Substitutions in a minibinder against a bacterial PIN domain-containing protein

The target was a bacterial PIN domain-containing protein, possibly a single domain of it. Its site was a largely helical, hydrophobic surface with adjoining loops and some polar side chains.

Target sequence: MNILLDTHVFIWSTGNPQRLSQKVTDLLTDTSNTWMLSIASVWEMQIKLQLGKLNLNSKLPDLIENQQRVNNLQILPVELTHIYALNNLPSHHKDPFDRLLIVQAIVEQIQLASIDEIFDNYPIQRLW

Starting minibinder, 82 residues: GDDDEEAEAEAERERREFMEKGFVLAADMAEKGPELTKEDAKEAHREFVAFVDENGTNEEAANNFKNTAGSFFMMMYELNKQ

Modelled complex:
Amino acid sequence: MNILLDTHVFIWSTGNPQRLSQKVTDLLTDTSNTWMLSIASVWEMQIKLQLGKLNLNSKLPDLIENQQRVNNLQILPVELTHIYALNNLPSHHKDPFDRLLIVQAIVEQIQLASIDEIFDNYPIQRLW
Amino acid sequence: GDDDEEAEAEAERERREFMEKGFVLAADMAEKGPELTKEDAKEAHREFVAFVDENGTNEEAANNFKNTAGSFFMMMYELNKQ
Repeated sequence: MNILLDTHVFIWSTGNPQRLSQKVTDLLTDTSNTWMLSIASVWEMQIKLQLGKLNLNSKLPDLIENQQRVNNLQILPVELTHIYALNNLPSHHKDPFDRLLIVQAIVEQIQLASIDEIFDNYPIQRLW
Repeated sequence: GDDDEEAEAEAERERREFMEKGFVLAADMAEKGPELTKEDAKEAHREFVAFVDENGTNEEAANNFKNTAGSFFMMMYELNKQ
């Protein structure tokens, strides 16, 4: 199945996998599943790196390319259907990155791997 | 205080506004599908910079968005090319 990773799950899966739940760990190690990361999450990481609010063991482009090779990571682009859905999303979340992940999970019918229980307020399936 | 809380709320509103503009421009690029060009990515970046310059009140935050947006739009182009 396709599994959409939030930013924390992606970072942990590449550097601190002990921070993942056992359920997410099992899902991500099953080679029949596909890892998906939103392009918006890549932009979020670039901003945090530039602000000094995120530290990575390697440069972000190298990290992404390595995960595409090693784990078959797929990058989920932004589509017009996501933008239309974003305009109708209830305002439980303030963070524009989280709001885009929610609409992408809804529109693309993908399950979201995240520790954050606030995602349970939306019609998506959260994996943790 | 009150001034600090109001300034933080305005900064959050600006961040949301800028990010949503970036997402709209990215979606416009994706709509072109196979016809998307590198010049389209550069145009999206220029439109984003113009939007931020017109609407930004916090110079540091605005610069961070402008400096990272070019890479974001170029990555959208590269993903579409593959």

All structures and binding changes described here were computational predictions, not laboratory measurements.

In the starting model, binder Met19, Phe23, Phe48, Thr68 and Phe72 surrounded target Trp43, while binder Met75, Met76 and Leu79 lay against target Ile39. Each mutant was made from and compared with the baseline, the best design up to that point.

1. R16Q+A69Y was predicted to be strongly deleterious. Binder Arg16 in helix 1 had grazed target Lys94 and Pro96, and binder Ala69 in helix 3 had just reached target Trp43. The mutant could not be placed reliably. Tyrosine may have crowded the tryptophan, but neither substitution was tested alone.

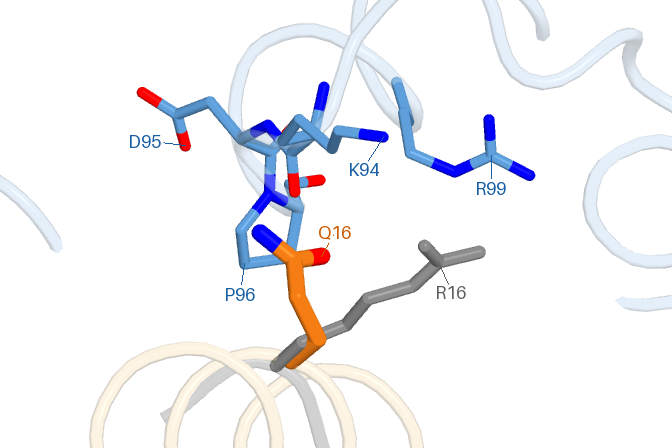
R16Q overlaid on the baseline pose, with the old side chain gray, the new one orange, and target Lys94, Asp95, Pro96 and Arg99 blue. The close-ups each come from a single predicted structure, whose polar contacts are dashed; a bond that most other predictions lack is treated as absent in the text.

2. F23Y was also predicted to be strongly deleterious. In helix 1, binder Phe23 had nestled among target Ala40, Trp43, Pro96, Phe97 and Leu100. Tyrosine gave no dependable binding mode, possibly because its hydroxyl was costly to bury in this nonpolar pocket.

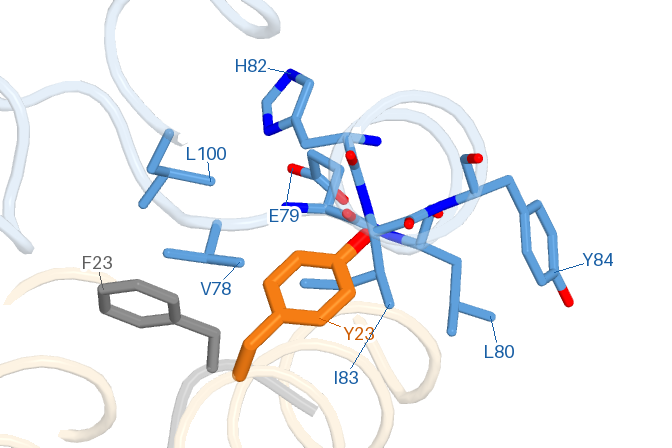
F23Y overlaid on the baseline pose, near target Val78, Leu80, Ile83 and Leu100.

3. For M19A+A69G, the predicted effect was strongly deleterious. Binder Met19 in helix 1 had covered target Trp43, Pro96 and Phe97, with binder Ala69 at the edge of the same tryptophan. The mutant's position was uncertain. Lost methionine packing or a helix loosened by glycine could have been responsible.

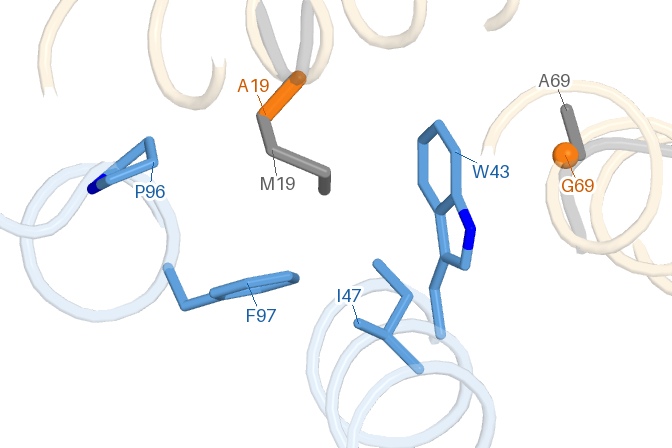
M19A+A69G overlaid on the baseline pose, with target Trp43, Ile47, Pro96 and Phe97.

4. N64D was predicted to be deleterious. Binder Asn64 in helix 3 had rested against target Gln50 and Leu51, and the mutant yielded no trustworthy complex. Aspartate is about the same size, so the likelier problem was a charge beside the leucine.

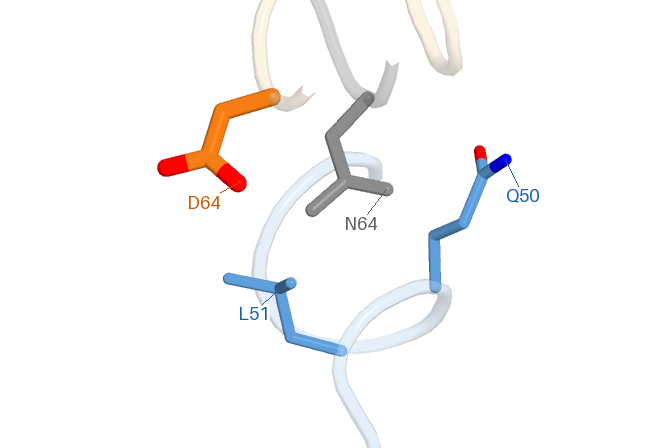
N64D beside target Gln50 and Leu51.

5. The prediction for S71D was deleterious. Binder Ser71 in helix 3 had lightly touched target Gln46. The new contacts could not be established, though a larger, charged group may have been hard to accommodate there.

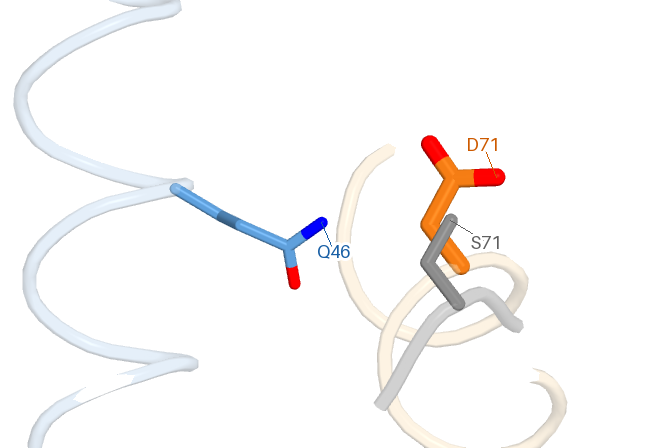
S71D beside target Gln46.

6. M76Q was predicted to be strongly beneficial and became the baseline. Binder Met76 in helix 3 had contacted target Ile39 and Pro77. Glutamine instead lay along target Pro77 and Val78 and hydrogen-bonded to the Val78 backbone, plausibly satisfying a polar group that methionine could not. Elsewhere, binder Met19 and Ala26 reached target Ile47 and Val78, respectively, and binder Ser71 hydrogen-bonded to target Gln46, while binder Leu79 left target Ile39.

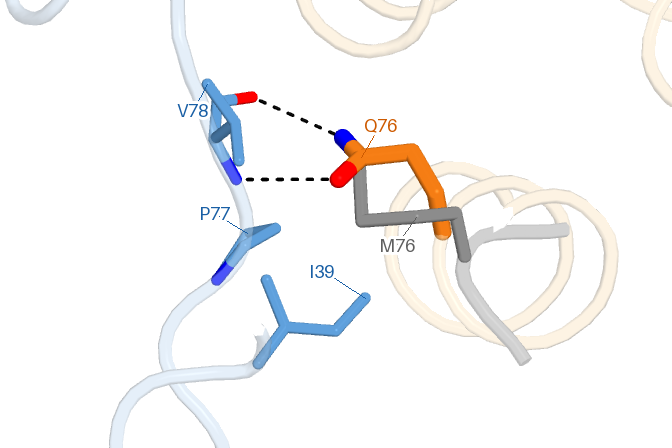
M76Q with target Ile39, Pro77 and Val78.

7. M19W+A30N was predicted to be neutral and was not kept. Binder Trp19 met the same target residues as methionine (Trp43, Ile47, Pro96 and Phe97). In helix 1, binder Asn30 hydrogen-bonded to target Glu79, which alanine had only brushed, but binder Ala26 and Gln76 lost their packing against target Val78. Gains and losses may have cancelled.

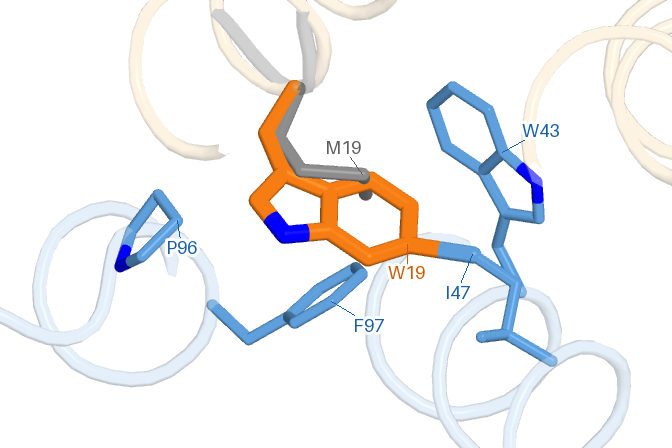
M19W with target Trp43, Ile47, Pro96 and Phe97.

8. A69E had a strongly deleterious predicted effect. Binder Ala69 had sat at the margin of target Trp43, and glutamate left the complex ill-defined. A longer, charged side chain probably fitted poorly beside the aromatic ring.

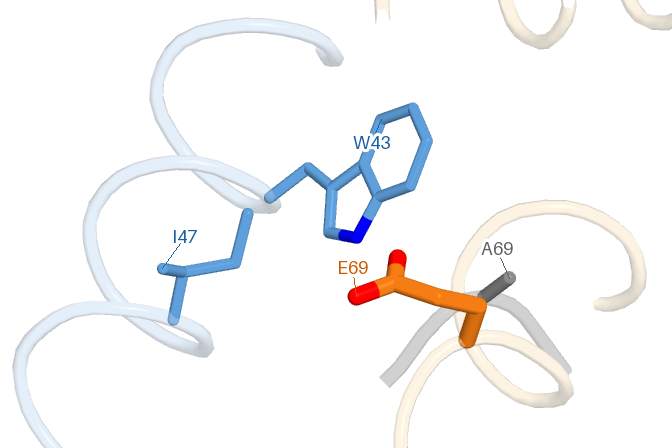
A69E overlaid on the baseline pose, with target Trp43 and Ile47.

9. R15E+Q76M was predicted to be strongly deleterious. Binder Arg15 in helix 1 had formed a salt bridge with target Asp95, whereas glutamate found no lasting partner. Binder Met76 returned to target Ile39 and Pro77 without the backbone hydrogen bond, and binder Met19 and Ala26 lost packing. Given mutant 6, the reversion could have sufficed, leaving the cost of R15E unknown.

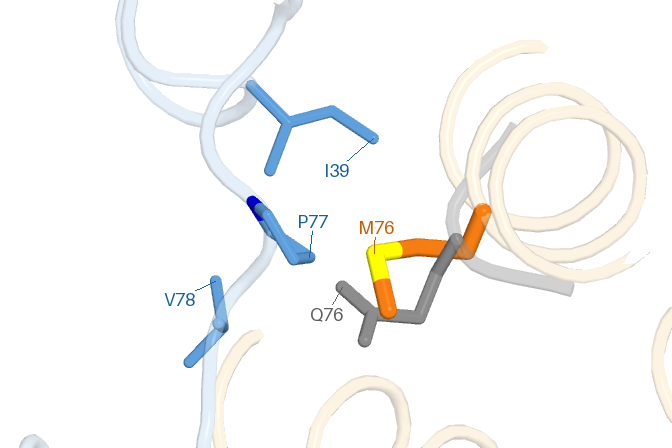
Q76M with target Ile39, Pro77 and Val78.

10. Q76L, too, was predicted to be strongly deleterious. No reliable arrangement replaced the fit of binder Gln76 against target Pro77 and Val78. Leucine's side chain cannot hydrogen-bond, which suggested that hydrophobic contact alone served this loop poorly.

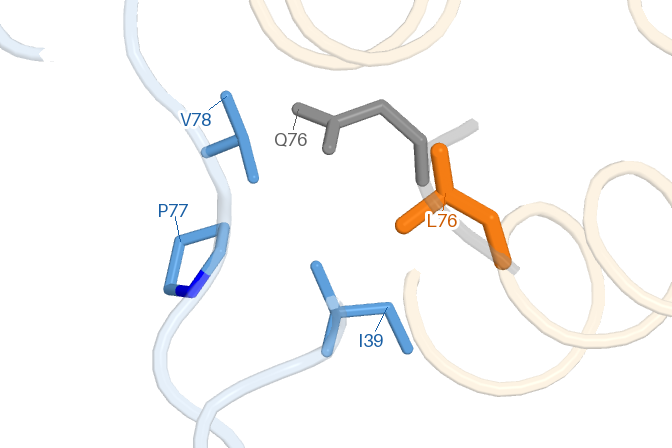
Q76L with target Ile39, Pro77 and Val78.

11. With Q76K, the prediction was again strongly deleterious. The mutant had no clear placement. Lysine can donate hydrogen bonds, but its charge and longer reach may have suited the target Val78 backbone less well than glutamine's neutral amide.

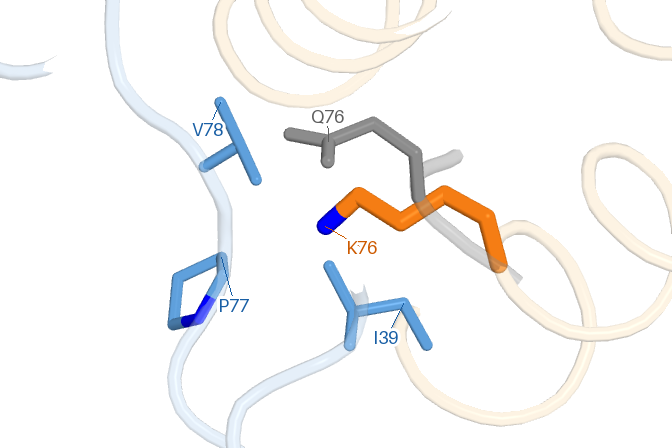
Q76K with target Ile39, Pro77 and Val78.

12. F48V+Q76R was predicted to be strongly deleterious. Binder Phe48 in helix 2 had leaned on target Trp43, and binder Gln76 had bonded to target Val78. The new geometry was unresolved, and losing either the ring or the amide could have mattered.

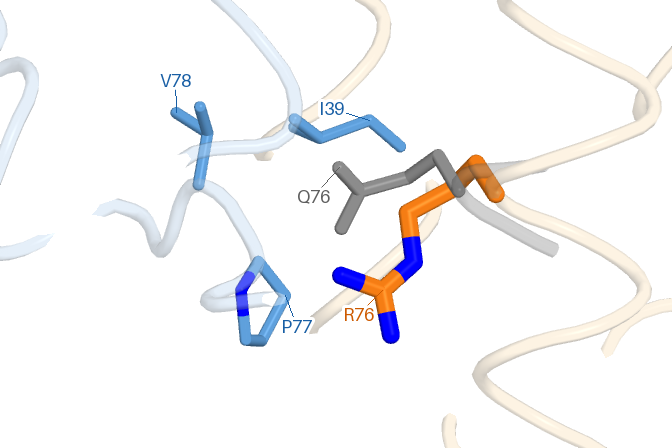
Q76R with target Ile39, Pro77 and Val78.

13. L79A was predicted to be neutral, so leucine stayed. Near the end of helix 3, binder Ala79 still touched target Ile75 and Pro77, implying that a long side chain was dispensable. Binder Met19 lost contact with target Trp43 and Ile47 at no evident cost.

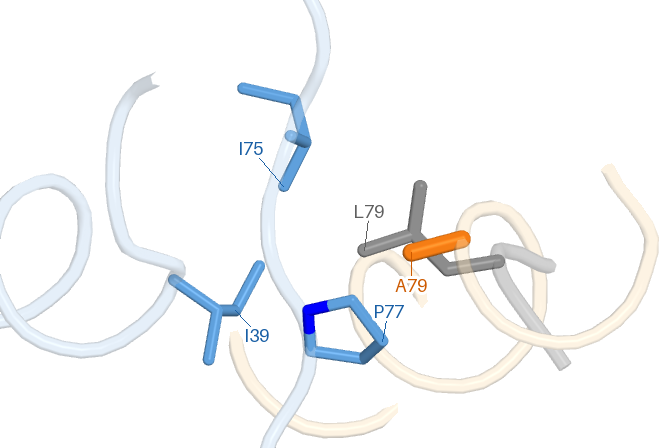
L79A with target Ile39, Ile75 and Pro77.

14. The pair F23L+T68A was predicted to be strongly deleterious. Binder Leu23 kept target Leu100 and gained Val78 but gave up Ala40, Trp43 and Phe97. In helix 3, binder Ala68 retained only target Gln46, losing Ile47, Gln50 and the hydrogen bond to Trp43. Both substitutions thus withdrew from the tryptophan, and its new contact with binder Phe65 apparently did not compensate.

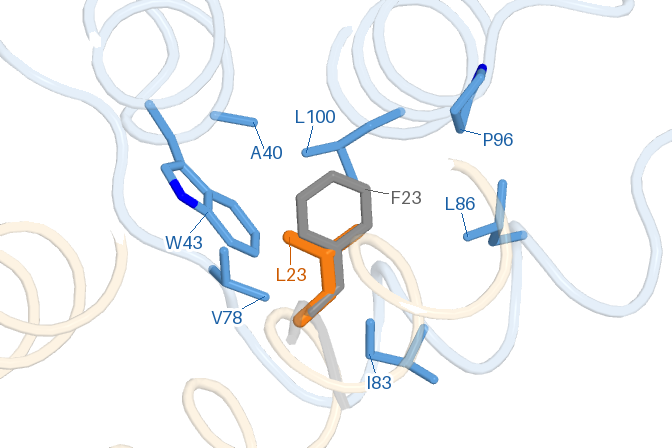
F23L with target Ala40, Trp43, Val78 and Leu100.

15. A30L+N64R was predicted to be deleterious. As before, binder position 30 only skimmed target Val78 and Glu79, and binder position 64 met target Leu51. Packing on target Val78 shifted from binder Ala26 and Gln76 to Ala27. That shift or the charge near Leu51 may have contributed, but the contacts gave no clear explanation.

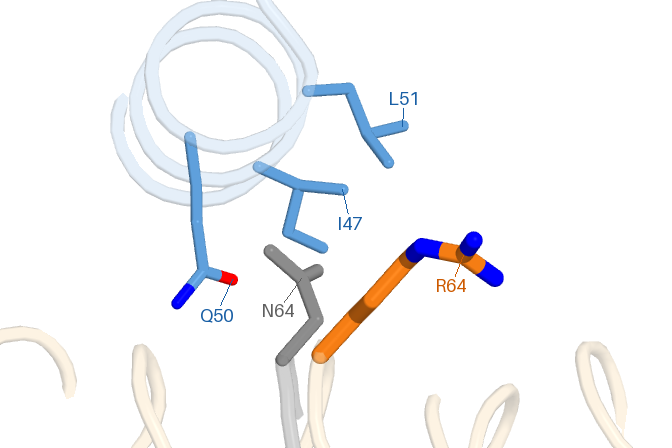
N64R with target Ile47, Gln50 and Leu51.

16. E6D+N64A was predicted to be beneficial, and both substitutions were carried forward. Binder position 6 in helix 1 had no persistent target contact in either form. Binder Ala64 fitted against target Gln50 and Leu51, where the baseline's asparagine had met only Leu51. Binder Glu60 also reached target Leu51 and binder Phe65 reached target Trp43, although binder Met19 and Thr68 shed some packing. A closer fit around alanine was plausible, but N64A was not isolated.

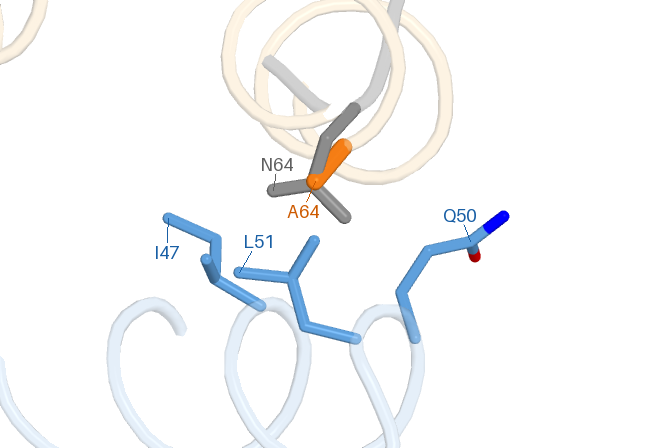
N64A with target Ile47, Gln50 and Leu51.

17. M19A+A61L was predicted to be beneficial and was retained. Binder Ala19 preserved methionine's contacts with target Pro96 and Phe97, while binder Leu61 in helix 3, like alanine, only grazed target Leu51. Binder Arg15 gained a salt bridge to target Glu44, and binder Val24 met target Ile83, so the benefit may have been indirect. Neither substitution could be credited alone. The result cast suspicion on A69G in mutant 3, although the backgrounds differed.

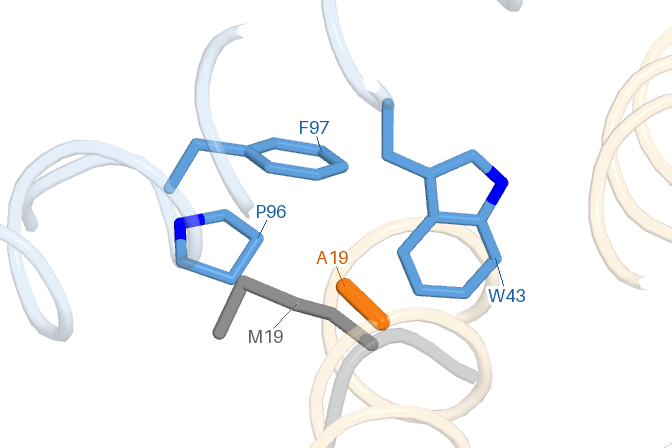
M19A with target Trp43, Pro96 and Phe97.

The best design overall was mutant 17, carrying E6D+M19A+A61L+N64A+M76Q. Together these were predicted to be strongly beneficial relative to the start, and the interface was modelled with confidence.

Final sequence: GDDDEDAEAEAERERREFAEKGFVLAADMAEKGPELTKEDAKEAHREFVAFVDENGTNEELANAFKNTAGSFFMMQYELNKQ

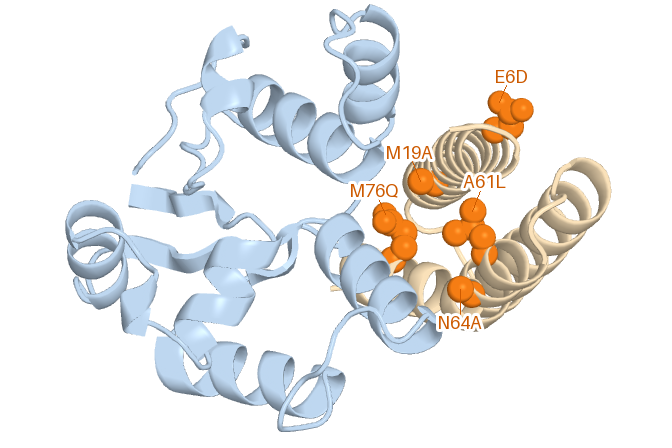
The final complex, with the target pale blue, the binder pale orange and side chains differing from the start as orange spheres.

The predictions favored a hydrophobic core around target Trp43, formed by binder Phe23, Phe48, Phe65 and Phe72, with a hydrogen bond from binder Thr68. Binder Met75 extended this surface over target Ile39 and Val42. The clearest preferences were for phenylalanine at binder position 23 and glutamine at 76, whose neutral amide could bond to the target Val78 backbone. Binder Arg15 complemented target Glu44 and Asp95, though its contribution was never isolated.

Small, uncharged side chains were favored at binder positions 64, 69 and 71 (alanine, alanine and serine), while positions 19 and 79 could accept different sizes. The predictions argued against a hydroxyl on the ring at 23, hydrophobic or positively charged replacements at 76, and acidic residues at 64, 69 or 71. Paired substitutions also suggested, less firmly, avoiding smaller side chains at 23, 48 and 68, and glycine or tyrosine at 69.